The target is a HEPN domain-containing protein, or possibly a single domain of it. Its site is a mostly helical surface bordered by loops, where leucine, phenylalanine and isoleucine side chains lie beside polar and charged groups.

Target sequence: MRRDPKAEGLRWLEQAEADRKGGQLLLEGGSYHLACFIAQQVAEKALKAFLYAQGEEIVTGHSVEALCRWAAEYDLEFEALRPEVAPLDGHYLPARYPNSVPDSIPARIYNRAIAVEALRMADRVLELVRRKLREDI

Starting minibinder, 80 residues: SDLSPEERERFERSRAFLIELSDHFAEALLRKGFDDEAEARRINMNFILSYVADFGLPEAYTRRIIDERWEVVKERLAGE

Predicted complex (target, then binder):
Amino acid sequence: MRRDPKAEGLRWLEQAEADRKGGQLLLEGGSYHLACFIAQQVAEKALKAFLYAQGEEIVTGHSVEALCRWAAEYDLEFEALRPEVAPLDGHYLPARYPNSVPDSIPARIYNRAIAVEALRMADRVLELVRRKLREDI
Amino acid sequence: SDLSPEERERFERSRAFLIELSDHFAEALLRKGFDDEAEARRINMNFILSYVADFGLPEAYTRRIIDERWEVVKERLAGE
């Protein structure tokens, strides 16, 4: 399969940026559990953007922690980031599996502070990936 | 072709989550407001589709649900 790694990475980053805007809307609307879930998705997509930009052809997995370890093989700044954003994995919902669609963490146990922190973690990942993809201009 | 009880439960749970996400996001967007409803509906559709693409629901069905929930939420908010 022929593709431009940088263009593929930028495409994934654009999607992560769009998802971040959706997460903000959910936060502002008080849907804190969903904002957290989207925050995890933002970080996952941003890390995949970086890995595709490095020339990886198939990037799989949903764990932000694991994707950071993978990214660290290319750039050690991701190792430093890993422990700071790995908690996003607690917000991942494998929605394709009805038994894994959480018997959900009830919305009532999420609050604004939890959602704000999740989006800050996602922003840390976005900021690093943006910088790395722009360094090759 | 015929859904087993387990496949039907997977379908129903996926549908329930699609409705929940759609209702919450539509409400957030409608309350925030917009200058152009057609654009807001595109933002809503694209966001939800990108998220639920792997749910195993037929795409045409998913799009119909997203559009229906937009109208339901819009009508509900108008009655406030």

All structures and effects on binding described here came from computational prediction, not from laboratory measurement.

The starting binder met the target with two helices. From helix 1, Phe17 and Leu21 lay against target Leu34, while Phe25, Ala28 and Lys32 gathered around target Leu25. From helix 2, Phe47 and Tyr51 rested on target Ile38. Each variant was made from, and compared with, the best design so far.

The first variant combined R13A, H24Q and D54G, and the prediction was a large setback. In helix 1, Ala13 lost arginine's salt bridge to target Asp103, although Gln24 kept histidine's hydrogen bond to target Ser31. In helix 2, Gly54 gave up a marginal contact with target Arg96. The binder also shifted on the site. Glycine may have destabilized its helix, but its effect was not isolated.

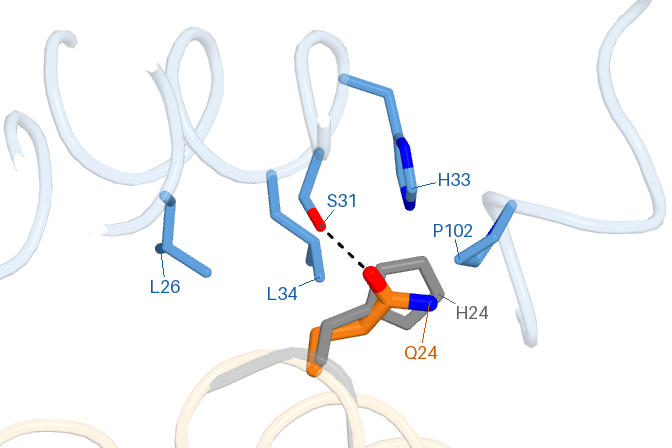
H24Q near target Ser31, His33 and Leu34, with the old side chain in gray, the new one in orange and target residues in blue. Here and below, any dashes link polar atoms that lie close in one sampled model; the text follows the consensus of the predictions, so the two can differ.

When R13A alone was introduced into the starting design, predicted binding held about steady. The binder lost both the salt bridge to target Asp103 and the packing of Arg13 against target Pro98. These contacts apparently added little, as is common for charge pairs exposed to water.

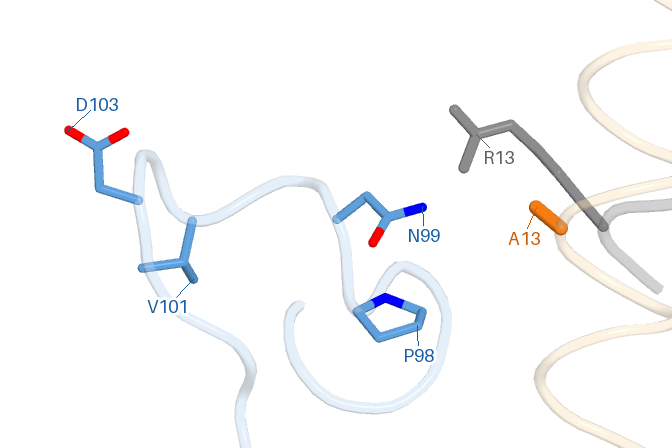
R13A beside target Pro98 and Asp103.

In terms of predicted binding, the variant with R13A, S14D and T62R was essentially unchanged. Ala13 again lost arginine's contacts, while its neighbor Asp14 formed a new salt bridge with target Arg96. Binder position 62, in helix 3, stayed out of the interface. The new charge pair brought no net gain, and the starting design was kept.

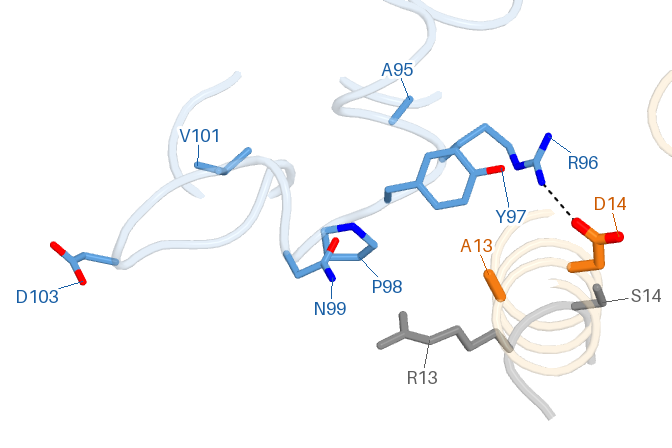
R13A and S14D near target Arg96, Pro98 and Asp103.

With R13W, E20L and F55M, the binder's modelled hold on the target loosened. Trp13 lay against target Pro94 and Pro102 and hydrogen-bonded to the nearby backbone. However, Leu20 in helix 1 traded glutamate's hydrogen bond to target His33 for nonpolar contacts, and Met55 in helix 2 no longer grazed target Arg96. The lost hydrogen bond is a plausible cause, though the substitutions cannot be separated.

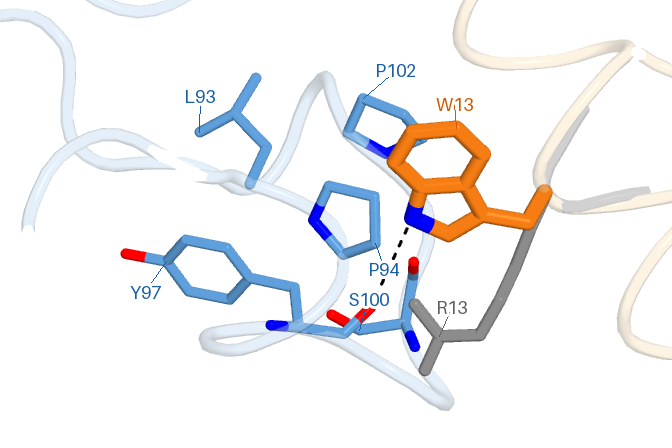
R13W near target Pro94, Tyr97, Ser100 and Pro102, with the old binder laid onto the new pose.

Once A28Q was introduced, the design became a far weaker binder in the prediction. Ala28 had sat against target Leu25, where a longer, polar side chain may not fit. The variant could not be placed reliably on the target, so its contacts are unknown.

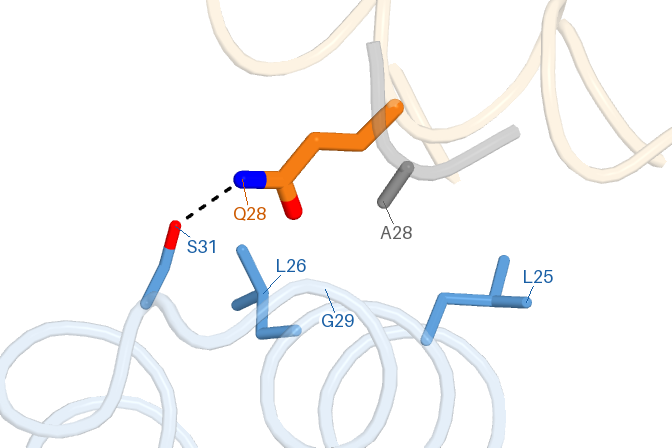
A28Q near target Leu25, Leu26 and Gly29.

The variant carrying F17L, L29P and Y51A was predicted to lower affinity sharply. The rings of binder Phe17 and Tyr51 had both covered target Phe37, and Leu29 had brushed target Leu25. No dependable complex emerged. Shrinking the aromatic residues could have removed important packing, and proline, which lacks a backbone amide hydrogen, could have distorted helix 1.

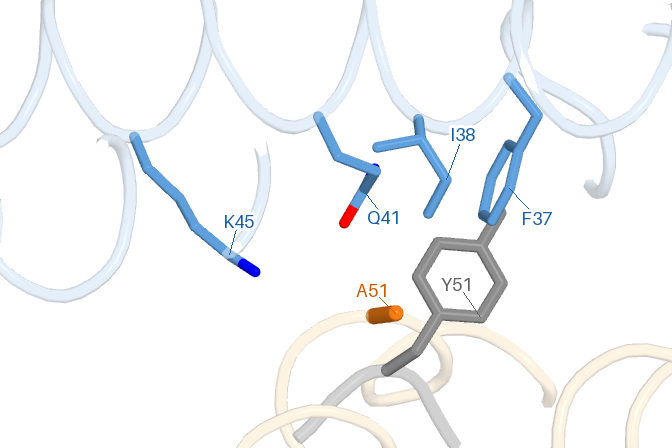
Y51A facing target Phe37, Ile38, Gln41 and Lys45.

For E20F, the computed result was a large setback. Phe20 settled against target Leu34 and Val101 in place of the hydrogen bond to His33. Elsewhere, binder Ala28 and Phe47 lost their packing on target Leu25 and Leu26, respectively. As with leucine at this position, new hydrophobic contact did not seem to replace the polar pairing.

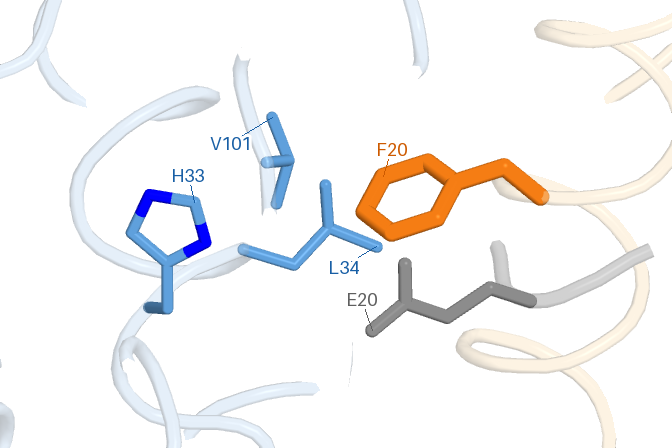
E20F near target His33, Leu34 and Val101.

When F25K, K32I and D54H were introduced together, predicted binding declined steeply. Binder Phe25 had covered target Gly22, Leu25 and Leu26, with Lys32 also on Leu25 and Asp54 only skimming target Arg96. The new arrangement was too uncertain to read. A glycine leaves room on a helix surface for a flat ring, so placing a charge there is a likely, though unproven, cause.

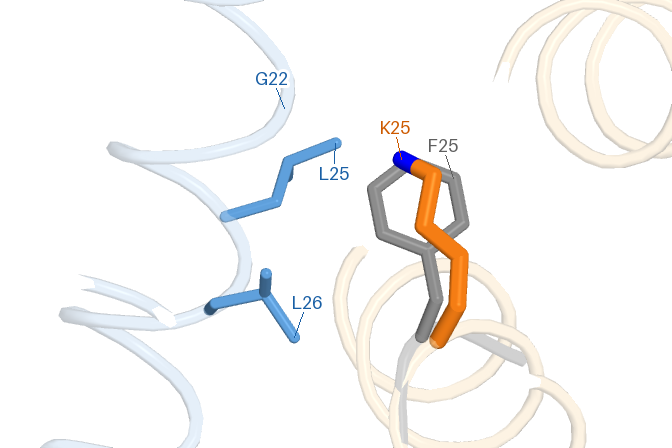
F25K near target Gly22, Leu25 and Leu26, with the variant laid onto the earlier design's pose.

In modelled binding, the L21A variant was severely impaired. Leu21 had rested only on target Leu34, yet shortening it left the binder without a well-defined placement. Alanine probably opened a hydrophobic gap at the interface or within the binder itself. A residue with few partners can still matter greatly.

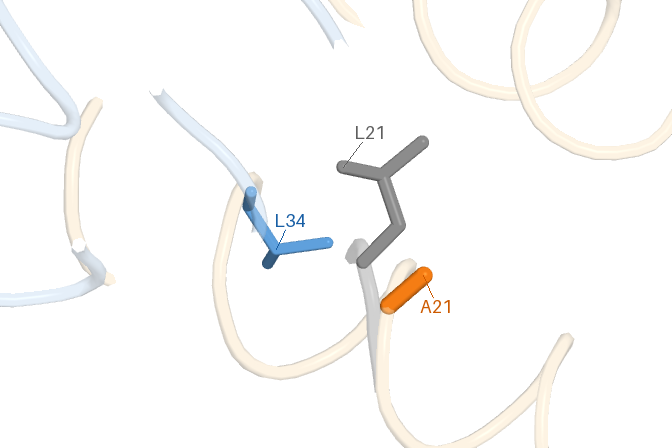
L21A opposite target Leu34.

With H24T, the binder's predicted grip loosened greatly. His24 had hydrogen-bonded to target Ser31 while lying against both Ser31 and Leu34. No trustworthy structure was obtained, but threonine is short and branched, and may be unable to reach far enough for either role.

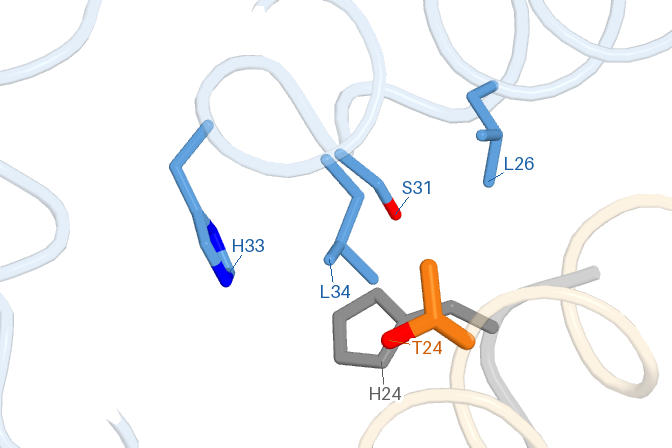
H24T near target Ser31, His33 and Leu34.

Once A28F was introduced, the design was expected to bind much more weakly. Its position on the target was unresolved. Since polar glutamine and nonpolar phenylalanine both fared badly in place of alanine, the constraint beside target Leu25 appears to be size.

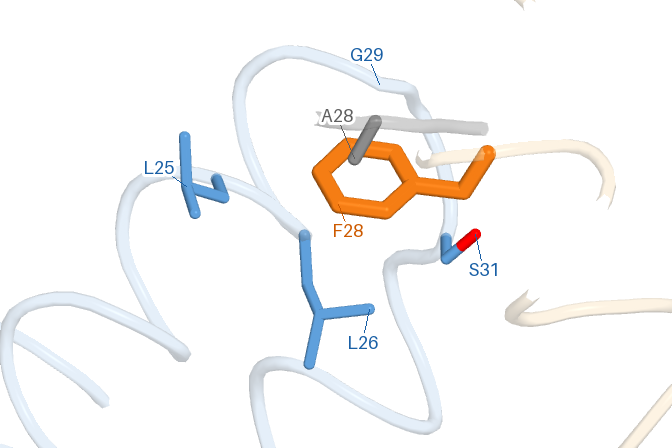
A28F near target Leu25, Gly29 and Ser31.

The combination of K32Q, D54I and F55Y was computed to be strongly affinity-lowering. Binder Lys32 had leaned on target Leu25, presumably through its hydrocarbon stem, while Asp54 and Phe55 had only brushed target Arg96. Without a reliable model of the new complex, the contacts do not explain the loss.

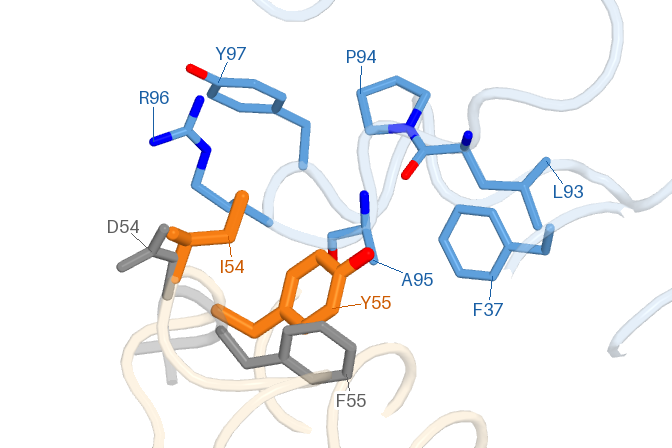
F55Y and D54I near target Phe37, Ala95 and Arg96, with the variant laid onto the earlier design's pose.

E20K amounted to a predicted setback. Lys20 still hydrogen-bonded to target His33 and also lay against it, so the contacts offer no clear explanation. The histidine's surroundings may prefer a negative charge, while keeping a polar link may be why lysine cost less than phenylalanine.

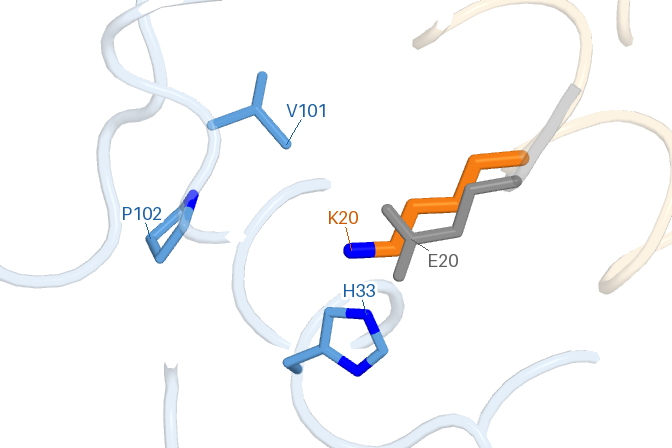
E20K near target His33, Val101 and Pro102.

When Y51F, D54A and F55M were introduced into helix 2, predicted binding improved greatly. Phe51 kept tyrosine's contacts with target Phe37, Ile38 and Gln41 and added Asp19, while Ala54 and Met55 gave up the faint contacts with target Arg96. Binder Ser50 now touched target Gln15 and hydrogen-bonded to Asp19. Removing the tyrosine hydroxyl may have let the helix settle more favorably, although no substitution was isolated. All three were carried forward in the new best design so far.

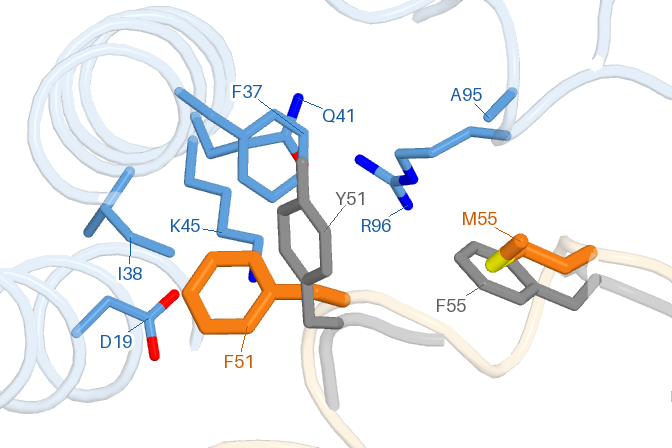
Y51F and F55M near target Asp19, Phe37, Ile38, Gln41 and Arg96.

As for computed binding, the variant with S14I, E20D and F51Y was heavily impaired. Ile14 lost serine's light touch on target Val101, and the shorter Asp20 still bonded to target His33. The restored Tyr51 hydrogen-bonded to target Asp19, but binder Ser50 lost its links to target Gln15, Asp19 and Lys45. This fits the idea that tyrosine displaces Ser50, though the other substitutions may share the blame.

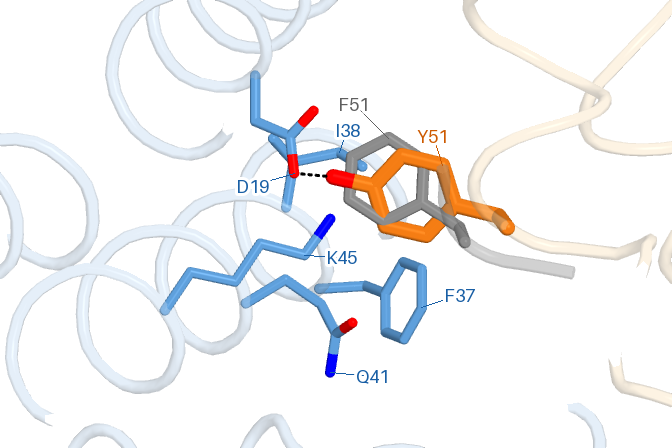
F51Y near target Asp19, Phe37, Gln41 and Lys45.

With F51N, the binder's predicted hold tightened. Asn51 gave up the ring's contact with target Phe37, stayed against Ile38 and Gln41, and hydrogen-bonded to Asp19 and Lys45. Binder Ser50 also gained a hydrogen bond to target Gln15. An amide can donate to a carboxylate and accept from a lysine, and this one seems compact enough to do so without displacing Ser50. The substitution was kept.

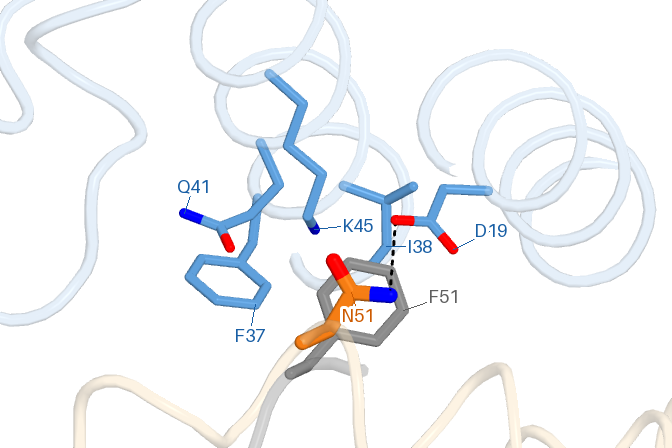
F51N near target Asp19, Ile38, Gln41 and Lys45.

Once D36S was introduced, the design was predicted to be neither a noticeably tighter nor a weaker binder. This position lies in a binder loop, where neither side chain made lasting contact with the target. The substitution was not carried forward.

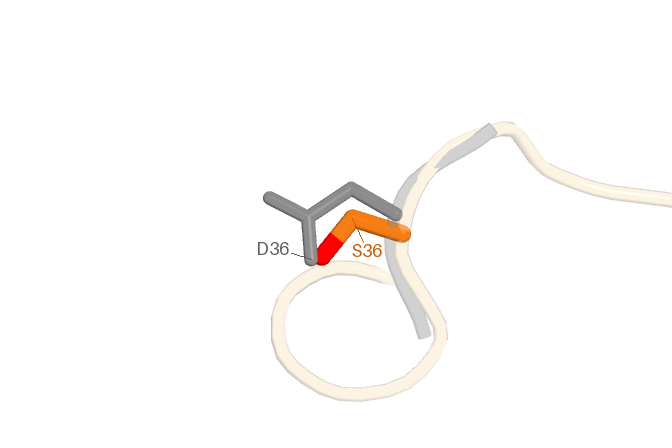
D36S, with no target residue close enough to be drawn.

The best design overall was the F51N variant, which differed from the start by Y51N, D54A and F55M. It was predicted to bind far better than the starting design, with a confidently modelled interface.

Final sequence: SDLSPEERERFERSRAFLIELSDHFAEALLRKGFDDEAEARRINMNFILSNVAAMGLPEAYTRRIIDERWEVVKERLAGE

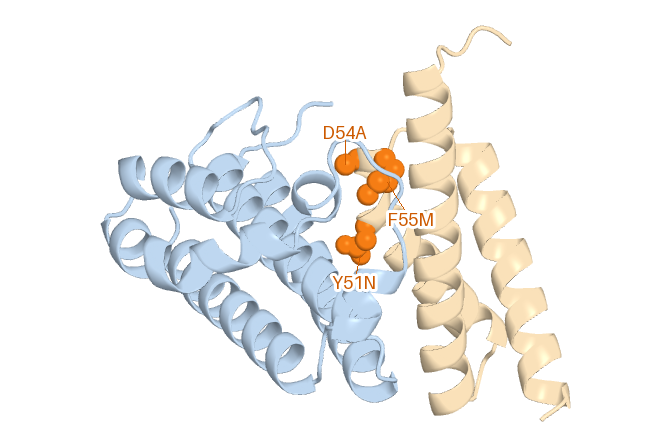
The final complex, with the target in pale blue, the binder in pale orange and side chains that differ from the start as orange spheres.

Against this target, the predictions favor a hydrophobic center with well-fitted polar edges. The center uses binder Phe17 and Leu21 against target Leu34, Phe25 and Phe47 over target Gly22 and Leu26, and a small Ala28 beside target Leu25. At one edge, binder Glu20 and His24 pair with target His33 and Ser31. At the other, binder Ser50 and a compact amide at position 51 engage target Asp19 and Lys45, in designs that also carry Ala54 and Met55. Binder positions 13 and 36 appear tolerant. The predictions argue against bulk at binder position 28, shorter side chains at 21 or 24, and a hydrophobic or positive residue at 20. Less certainly, since they were introduced only in combinations, they also disfavor a charge at 25, tyrosine at 51, and proline or glycine within the interface helices.